The target is a bacterial DUF3788 family protein.

Target sequence: MKSNYKQLLRNPDIQPTSDIIAEALQDANDSYIKFLNELANQDIKLEWRYYTDGKAWLGKGLYKWLGVRGGQKVTTVFWLSIWEGFFKITIYIPEKARDDLFSLPLNNTVKQMINDSKQMGNRLKFFPLVFELNSNESFEQIHILFDFKKSLK

Starting minibinder sequence: SLEELHAEYEEYFEGKGLEPSPVKEALWDALQDLLDEEEDEDLEAVNERVSADSAKEFGEQSGVSPEKAKALMEAGDEFADRVLARRRAAR

The predicted pose of the binder on its target:
């Protein structure tokens, strides 16, 4: 879907503080704060970084775990961007795990999203699940997907 | 080391004029998943080009042009093939 909505947080010299984000999100900010507060329950830490390619600050939802061969590993569970009036969450899923998602208690809207998302890459195969959020309606579904992404090892 | 490989990955993309991006980092995560799989013997070189439809879809979802999305994905596949070939040669 193309949108007339504008991606925000585009100045590398201006940190994405809570006040700046609240101004950007407007009515969606209450849901954003709830989203942030629930991340700790899933052992996910949010880290912000400016990316020159898209000229925007993006958040990374990071999950730390111990690898099979020892040593601490970090999984990027989701990517977060701030838009005028909503925040966007993107979850990249390995293509080999696509069919496994259908055993999860996901609603029909999310199942259709999985079916519609196209594989990226021929060697490095993955697909994105994208949520544009201005409420907490999808949070339960997103948390199921976060847990699934964390379980991929 | 994984840190050295990541630096090599970044240099490879810079050599192609591909700036830092979330797409490049997602591809890096996929590479790590590929390399962490038990035994790479199940993985074969891929000769397929990234389709125009896949590049368009990924670009729309990631906020980049279809042309840039295609370039990023092909660079990632090419780098992965180089790393896998190097690991096979080291066995």
């Amino acid at each position: 879907m193309k949108s007339n909505y504008k991606q925000l947080l585009r100045n590398p010299d201006i940190q994405p503080t809570s006040d700046i984000i609240a101004e950007a999100l407007q009515d969606a900010n209450d849901s954003y704060i709830k989203f942030l507060n629930e991340l700790a329950n899933q052992d996910i830490k949010l880290e912000w970084r400016y990316y020159t390619d898209g000229k925007a600050w993006l958040g990374k939802g990071l999950y730390k775990w111990l690898g099979v061969r020892g040593g601490q590993k970090v999984t990027t569970v989701f990517w977060l961007s701030i838009w005028e009036g909503f925040f966007k969450i993107t979850i990249y899923i390995p293509e080999k795990a696509r069919d496994d998602l259908f055993s999860l208690p996901l609603n029909n809207t999310v199942k259709q999203m999985i079916n519609d998302s196209k594989q990226m890459g021929n060697r490095l195969k993955f697909f994105p699940l994208v949520f544009e959020l201005n409420s907490n309606e999808s949070f339960e579904q997103i948390h199921i997907l976060f847990d699934f992404k964390k379980s991929l090892k | 080391s994984l840190e050295e490989l990541h630096a090599e990955y970044e240099e490879y993309f810079e050599g192609k004029g591909l700036e830092p991006s979330p797409v490049k980092e997602a591809l890096w995560d996929a590479l790590q998943d590929l390399l962490d799989e038990e035994e790479d013997e199940d993985l074969e070189a891929v000769n397929e080009r990234v389709s125009a439809d896949s590049a368009k879809e990924f670009g729309e979802q990631s906020g980049v042009s279809p042309e840039k999305a295609k370039a990023l994905m092909e660079a990632g596949d090419e780098f992965a093939d180089r790393v896998l070939a190097r690991r096979r040669a080291a066995r």

However plausible they look, all the structures and binding effects here are computed, not measured.

## Step 1: E25->M

With E25->M, the binder's predicted affinity falls. From helix 2, the glutamate forms salt bridges with target R49 and K60, hydrogen-bonds to Y51, and rests against Y51 and W79. Methionine lacks the charge, which probably explains the loss, though the variant cannot be placed reliably on the target.

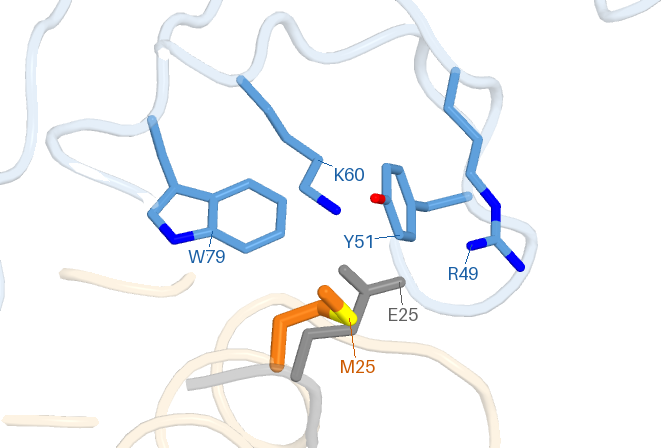
E25->M laid onto the parent's pose, with the old side chain gray, the new one orange, and target R49, Y51, K60 and W79 blue. Only one of the repeated predictions is pictured each time, with dashes for its possible hydrogen bonds; the text goes by what most predictions agree on, which may be fewer bonds.

## Step 2: A45->E + E48->Q

Within a binder loop, A45->E + E48->Q leaves predicted affinity about the same. Position 45 still only grazes target R123. Position 48 adds packing against target N122 and keeps its backbone hydrogen bond there, which either residue can supply.

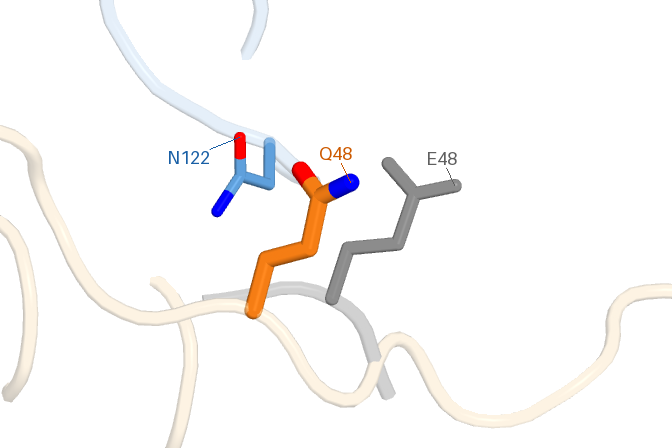
E48->Q beside target N122.

## Step 3: E44->M

E44->M makes computed binding little different. This loop glutamate only brushes target R123, and methionine finds no lasting partner, so there seems little to lose.

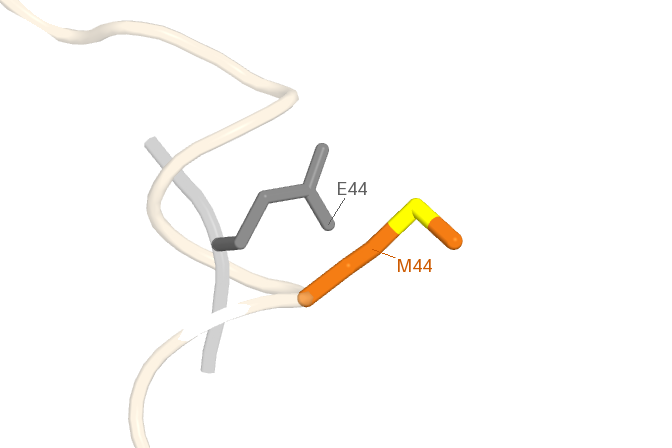
E44->M, with the old binder laid onto the new pose and no target residue near enough to draw.

## Step 4: E25->I

The modelled interface for E25->I is likely far worse than that of the parent sequence, still our starting design. No dependable pose emerges. Like methionine, isoleucine cannot pair with target R49 and K60, and its branched shape may also suit the helix less well.

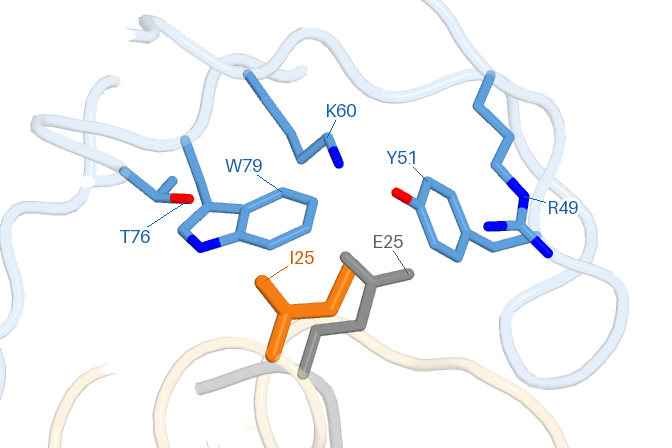
E25->I among target R49, Y51, K60, T76 and W79.

## Step 5: E44->D

Our model suggests that E44->D hardly affects recognition of the target. A glancing contact with target R123 becomes a backbone hydrogen bond, without evident benefit.

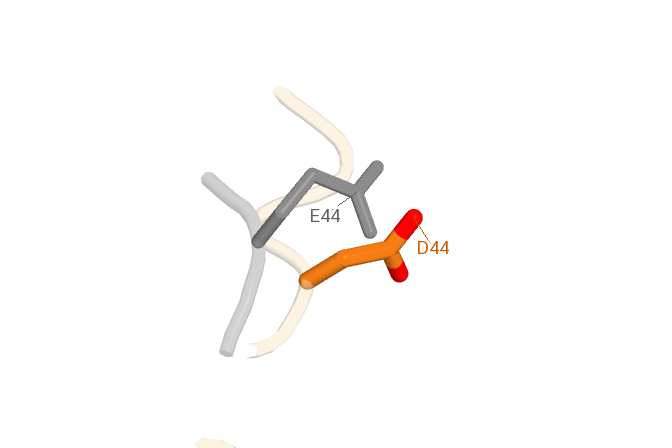
E44->D, with the old binder overlaid on the new pose and no target residue within drawing range.

## Step 6: P20->H

The P20->H variant is predicted to bind about as strongly as the parent sequence. The loop proline skims target T52 and D53, while histidine also reaches R49 and Y51, just as lightly. Binder S21 gains a hydrogen bond to target D53, apparently to little effect.

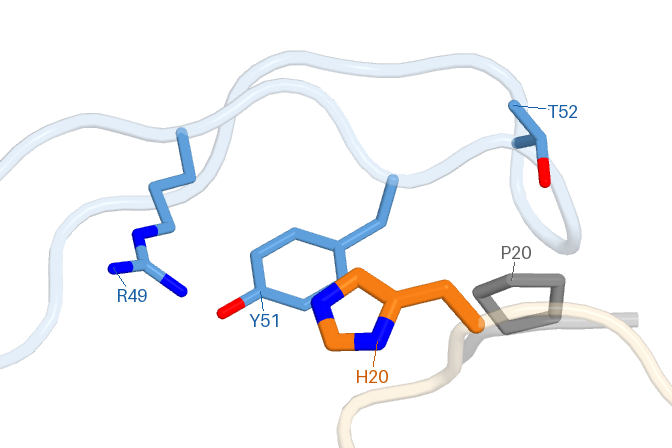
P20->H near target R49, Y51 and T52.

## Step 7: V46->I

With V46->I, expected affinity stays roughly where it was. The larger loop residue extends its packing from target N122 to R123 as well, but more contact is no advantage here.

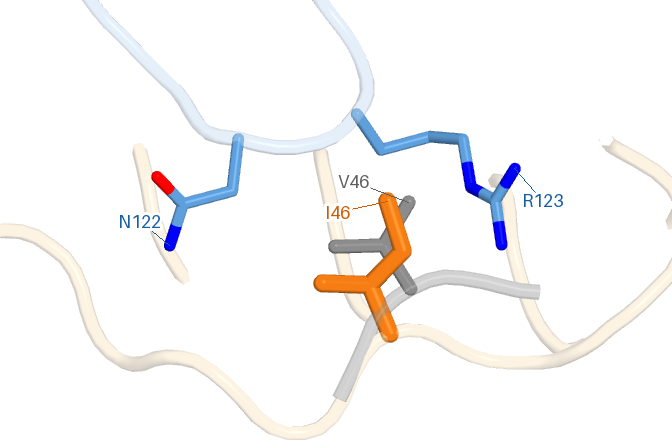
V46->I beside target N122 and R123.

## Step 8: E25->Q + D77->L

The E25->Q + D77->L change greatly decreases predicted affinity, leaving the pose uncertain. In the parent sequence, D77 on helix 4 hydrogen-bonds to the backbone of target N122, R123 and L124. Leucine's side chain cannot do that, and glutamine removes the charge at binder position 25. Either loss, or both, could be responsible.

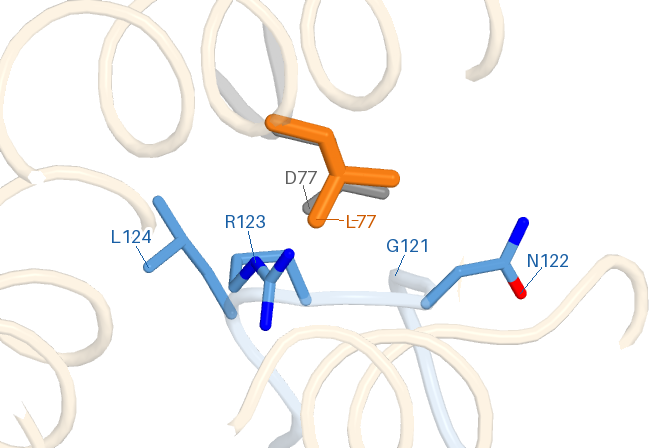
D77->L laid onto the parent's pose, with target G121, N122, R123 and L124.

## Step 9: L31->M + D77->R

L31->M + D77->R makes modelled binding much weaker, again without a trustworthy pose. Binder L31, on helix 2, ordinarily lies against target L124, and methionine preserves its hydrophobic character. Arginine is the more drastic replacement, since it cannot accept backbone hydrogen bonds as aspartate does, but we cannot separate their effects.

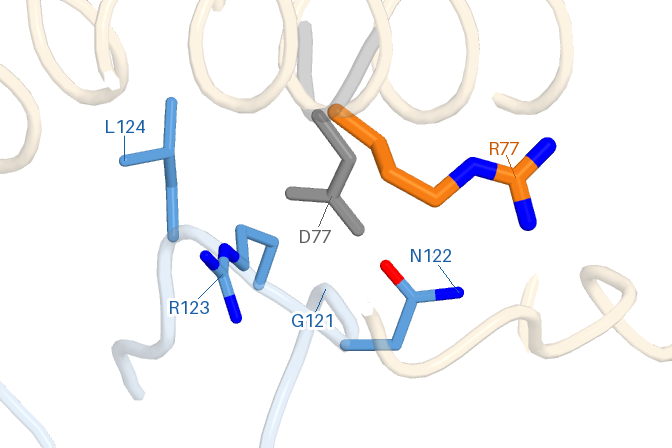
D77->R with target G121, N122, R123 and L124.

## Step 10: E38->D

The computed interface for E38->D is likely on a par with that of the parent sequence. Neither acid holds a steady contact with the target from this loop position.

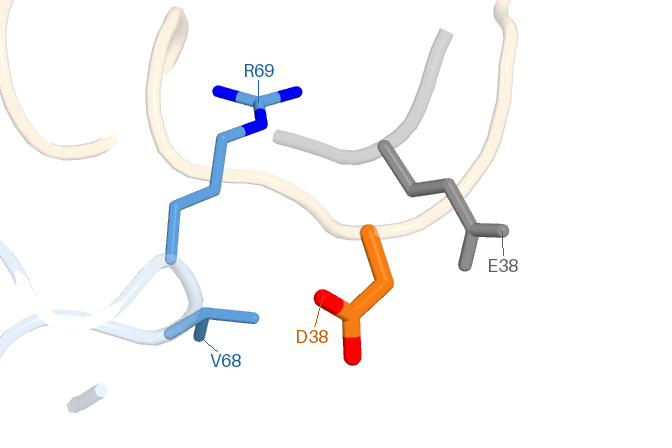
E38->D with target V68 and R69.

## Step 11: P20->D

Our model suggests that P20->D enhances recognition of the target. Where proline makes only faint contacts, aspartate settles against target Y51. Its negative charge may suit nearby target R49, something histidine could not offer. The gain comes although binder Q61 loses touch with target V130, and binder S62 loses its hydrogen bond to target Y92. We carry D20 forward in the parent sequence.

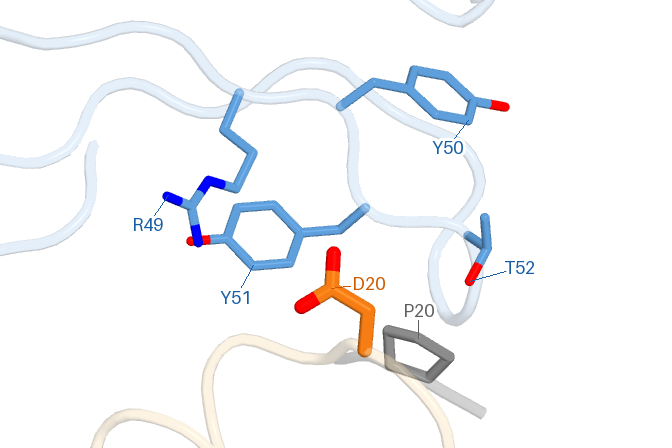
P20->D near target R49, Y50, Y51 and T52.

## Step 12: L27->W

The L27->W variant is expected to bind less strongly than the new parent sequence. Both side chains reach from helix 2 to target L124 and F126, so the extra bulk finds no new partner. At target D53, binder V64 gains contact while binder K68 loses its salt bridge. Perhaps the large ring shifts how the binder sits.

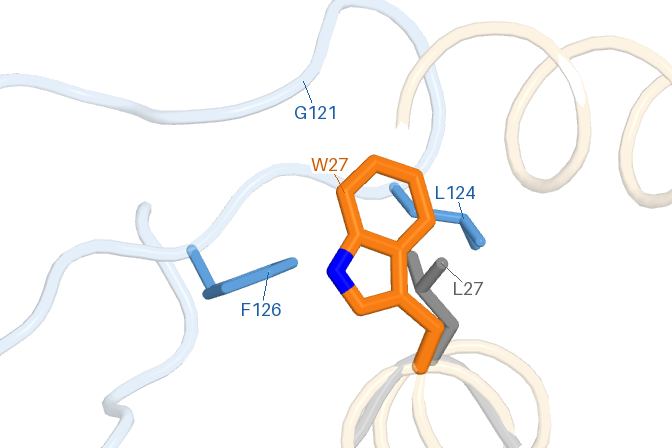
L27->W beside target G121, L124 and F126.

## Step 13: Q61->L + D77->E

With Q61->L + D77->E, predicted affinity rises sharply. On helix 3, leucine keeps the contact with target P128 and adds M120, a good hydrophobic match. Glutamate at 77 preserves the hydrogen bonds to the target backbone from N122 to L124, using a longer arm.

Binder A30, D33 and E57 now meet target F126, P94 and M120, respectively, while binder M73 leaves M120 and the K68 salt bridge is lost. This suggests a better overall fit, though neither replacement can take the credit alone. Both enter the parent sequence.

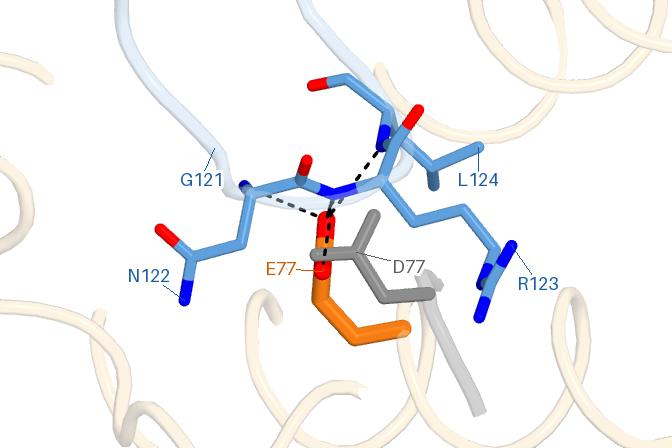
D77->E with target G121, N122, R123 and L124.

## Step 14: F58->Y

Within the binder's helix 3, F58->Y greatly decreases computed affinity. Either ring nestles among target Y92, M120 and F126, so the added hydroxyl may be costly to bury in this largely nonpolar patch. Helix 2 contacts also shift: binder A26 and A30 gain packing, but D29 loses a hydrogen bond to target T76 and D33 parts from target P94.

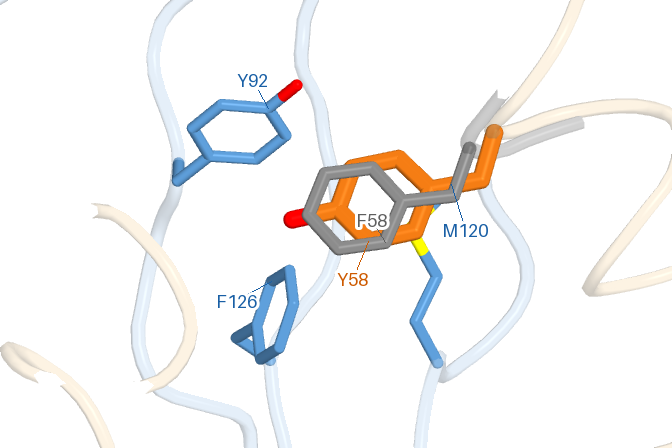
F58->Y among target Y92, M120 and F126.

## Step 15: D42->W + L84->E

D42->W + L84->E makes predicted binding far weaker. Loop position 42 keeps its backbone hydrogen bond to target R123, while position 84 on helix 4 trades packing against that arginine for a salt bridge. Binder K68 also regains its salt bridge. These contacts do not explain the drop.

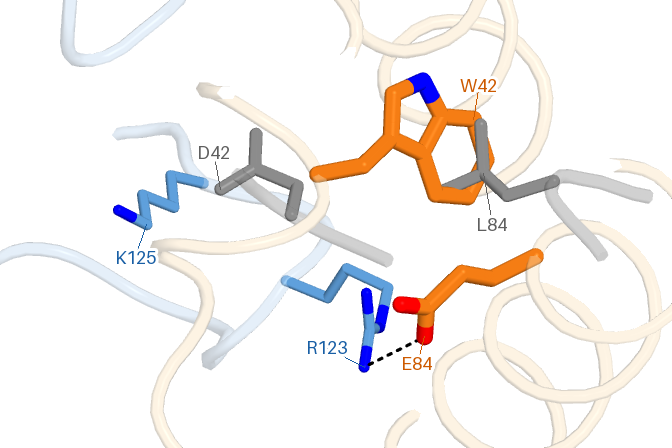
D42->W + L84->E with target R123 and K125.

## Step 16: A30->R + D81->N

The modelled interface for A30->R + D81->N is likely worse than that of the parent sequence. On helix 2, arginine adds target P94 and L124 to alanine's contact with F126, but brings positive charge close to target K149. On helix 4, asparagine gives up the salt bridge to target R123. Binder D29, D33 and L34 also lose contacts, while E19 and D20 gain some. Repulsion, crowding or the missing bridge could each contribute.

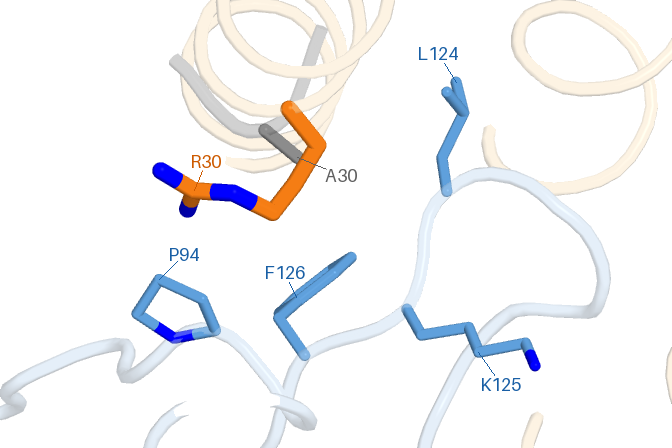
A30->R near target P94, L124, K125 and F126.

## Step 17: R49->P

Our model suggests that R49->P, in a binder loop, enhances recognition of the target. The backbone hydrogen bond to target N122 survives, and proline may steady the loop in a suitable shape. Elsewhere, binder P22 and E25 add packing against target D53 and K60, respectively, and binder K68 again forms a salt bridge with D53. We keep this replacement.

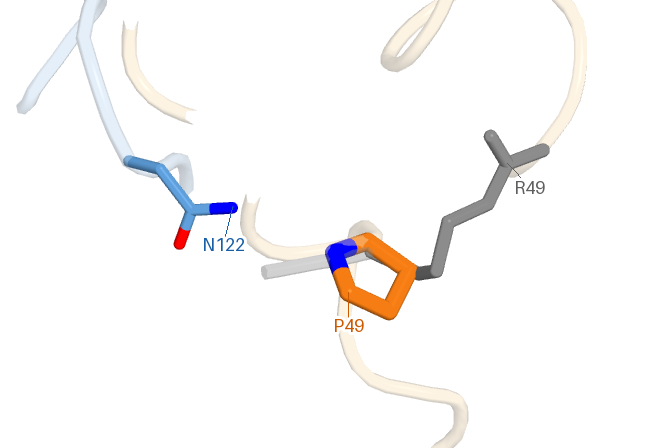
Binder R49->P beside target N122.

## The resulting design

The best design overall carries P20->D + R49->P + Q61->L + D77->E. It is predicted to bind far better than the start, with a confidently modelled interface.

Final sequence: SLEELHAEYEEYFEGKGLEDSPVKEALWDALQDLLDEEEDEDLEAVNEPVSADSAKEFGELSGVSPEKAKALMEAGEEFADRVLARRRAAR

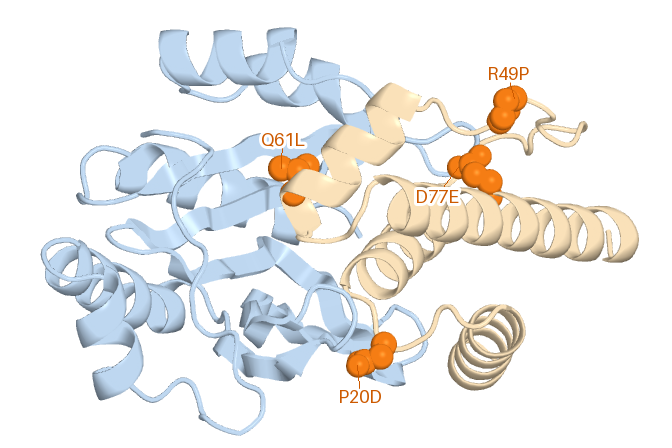
The whole final complex, with the target pale blue, the binder pale orange, and side chains that differ from the start as orange spheres.

## What this target wants

The predictions favor acids facing the target's basic patch. Binder E25 pairs with target R49 and K60, and in the final model binder D20 also pairs with R49 while hydrogen-bonding to target T52. At the target loop from N122 to L124, they favor an acid at binder position 77 to engage the backbone, with glutamate doing best in company with L61. Binder D81 and L84 hold target R123, and proline suits binder position 49.

The favored nonpolar contacts put binder F58 among target Y92, M120 and F126, binder L27, L31 and L34 against target L124, and binder L61 against target P128.

The predictions argue against hydrophobic residues at binder position 25, tryptophan at 27 and a hydroxyl on the ring at 58. Paired replacements also suggest caution about removing the acids at 77 or 81, placing arginine at 30, or combining W42 with E84. The replacements tried at loop positions 38, 44, 45, 46 and 48 make little difference to predicted binding.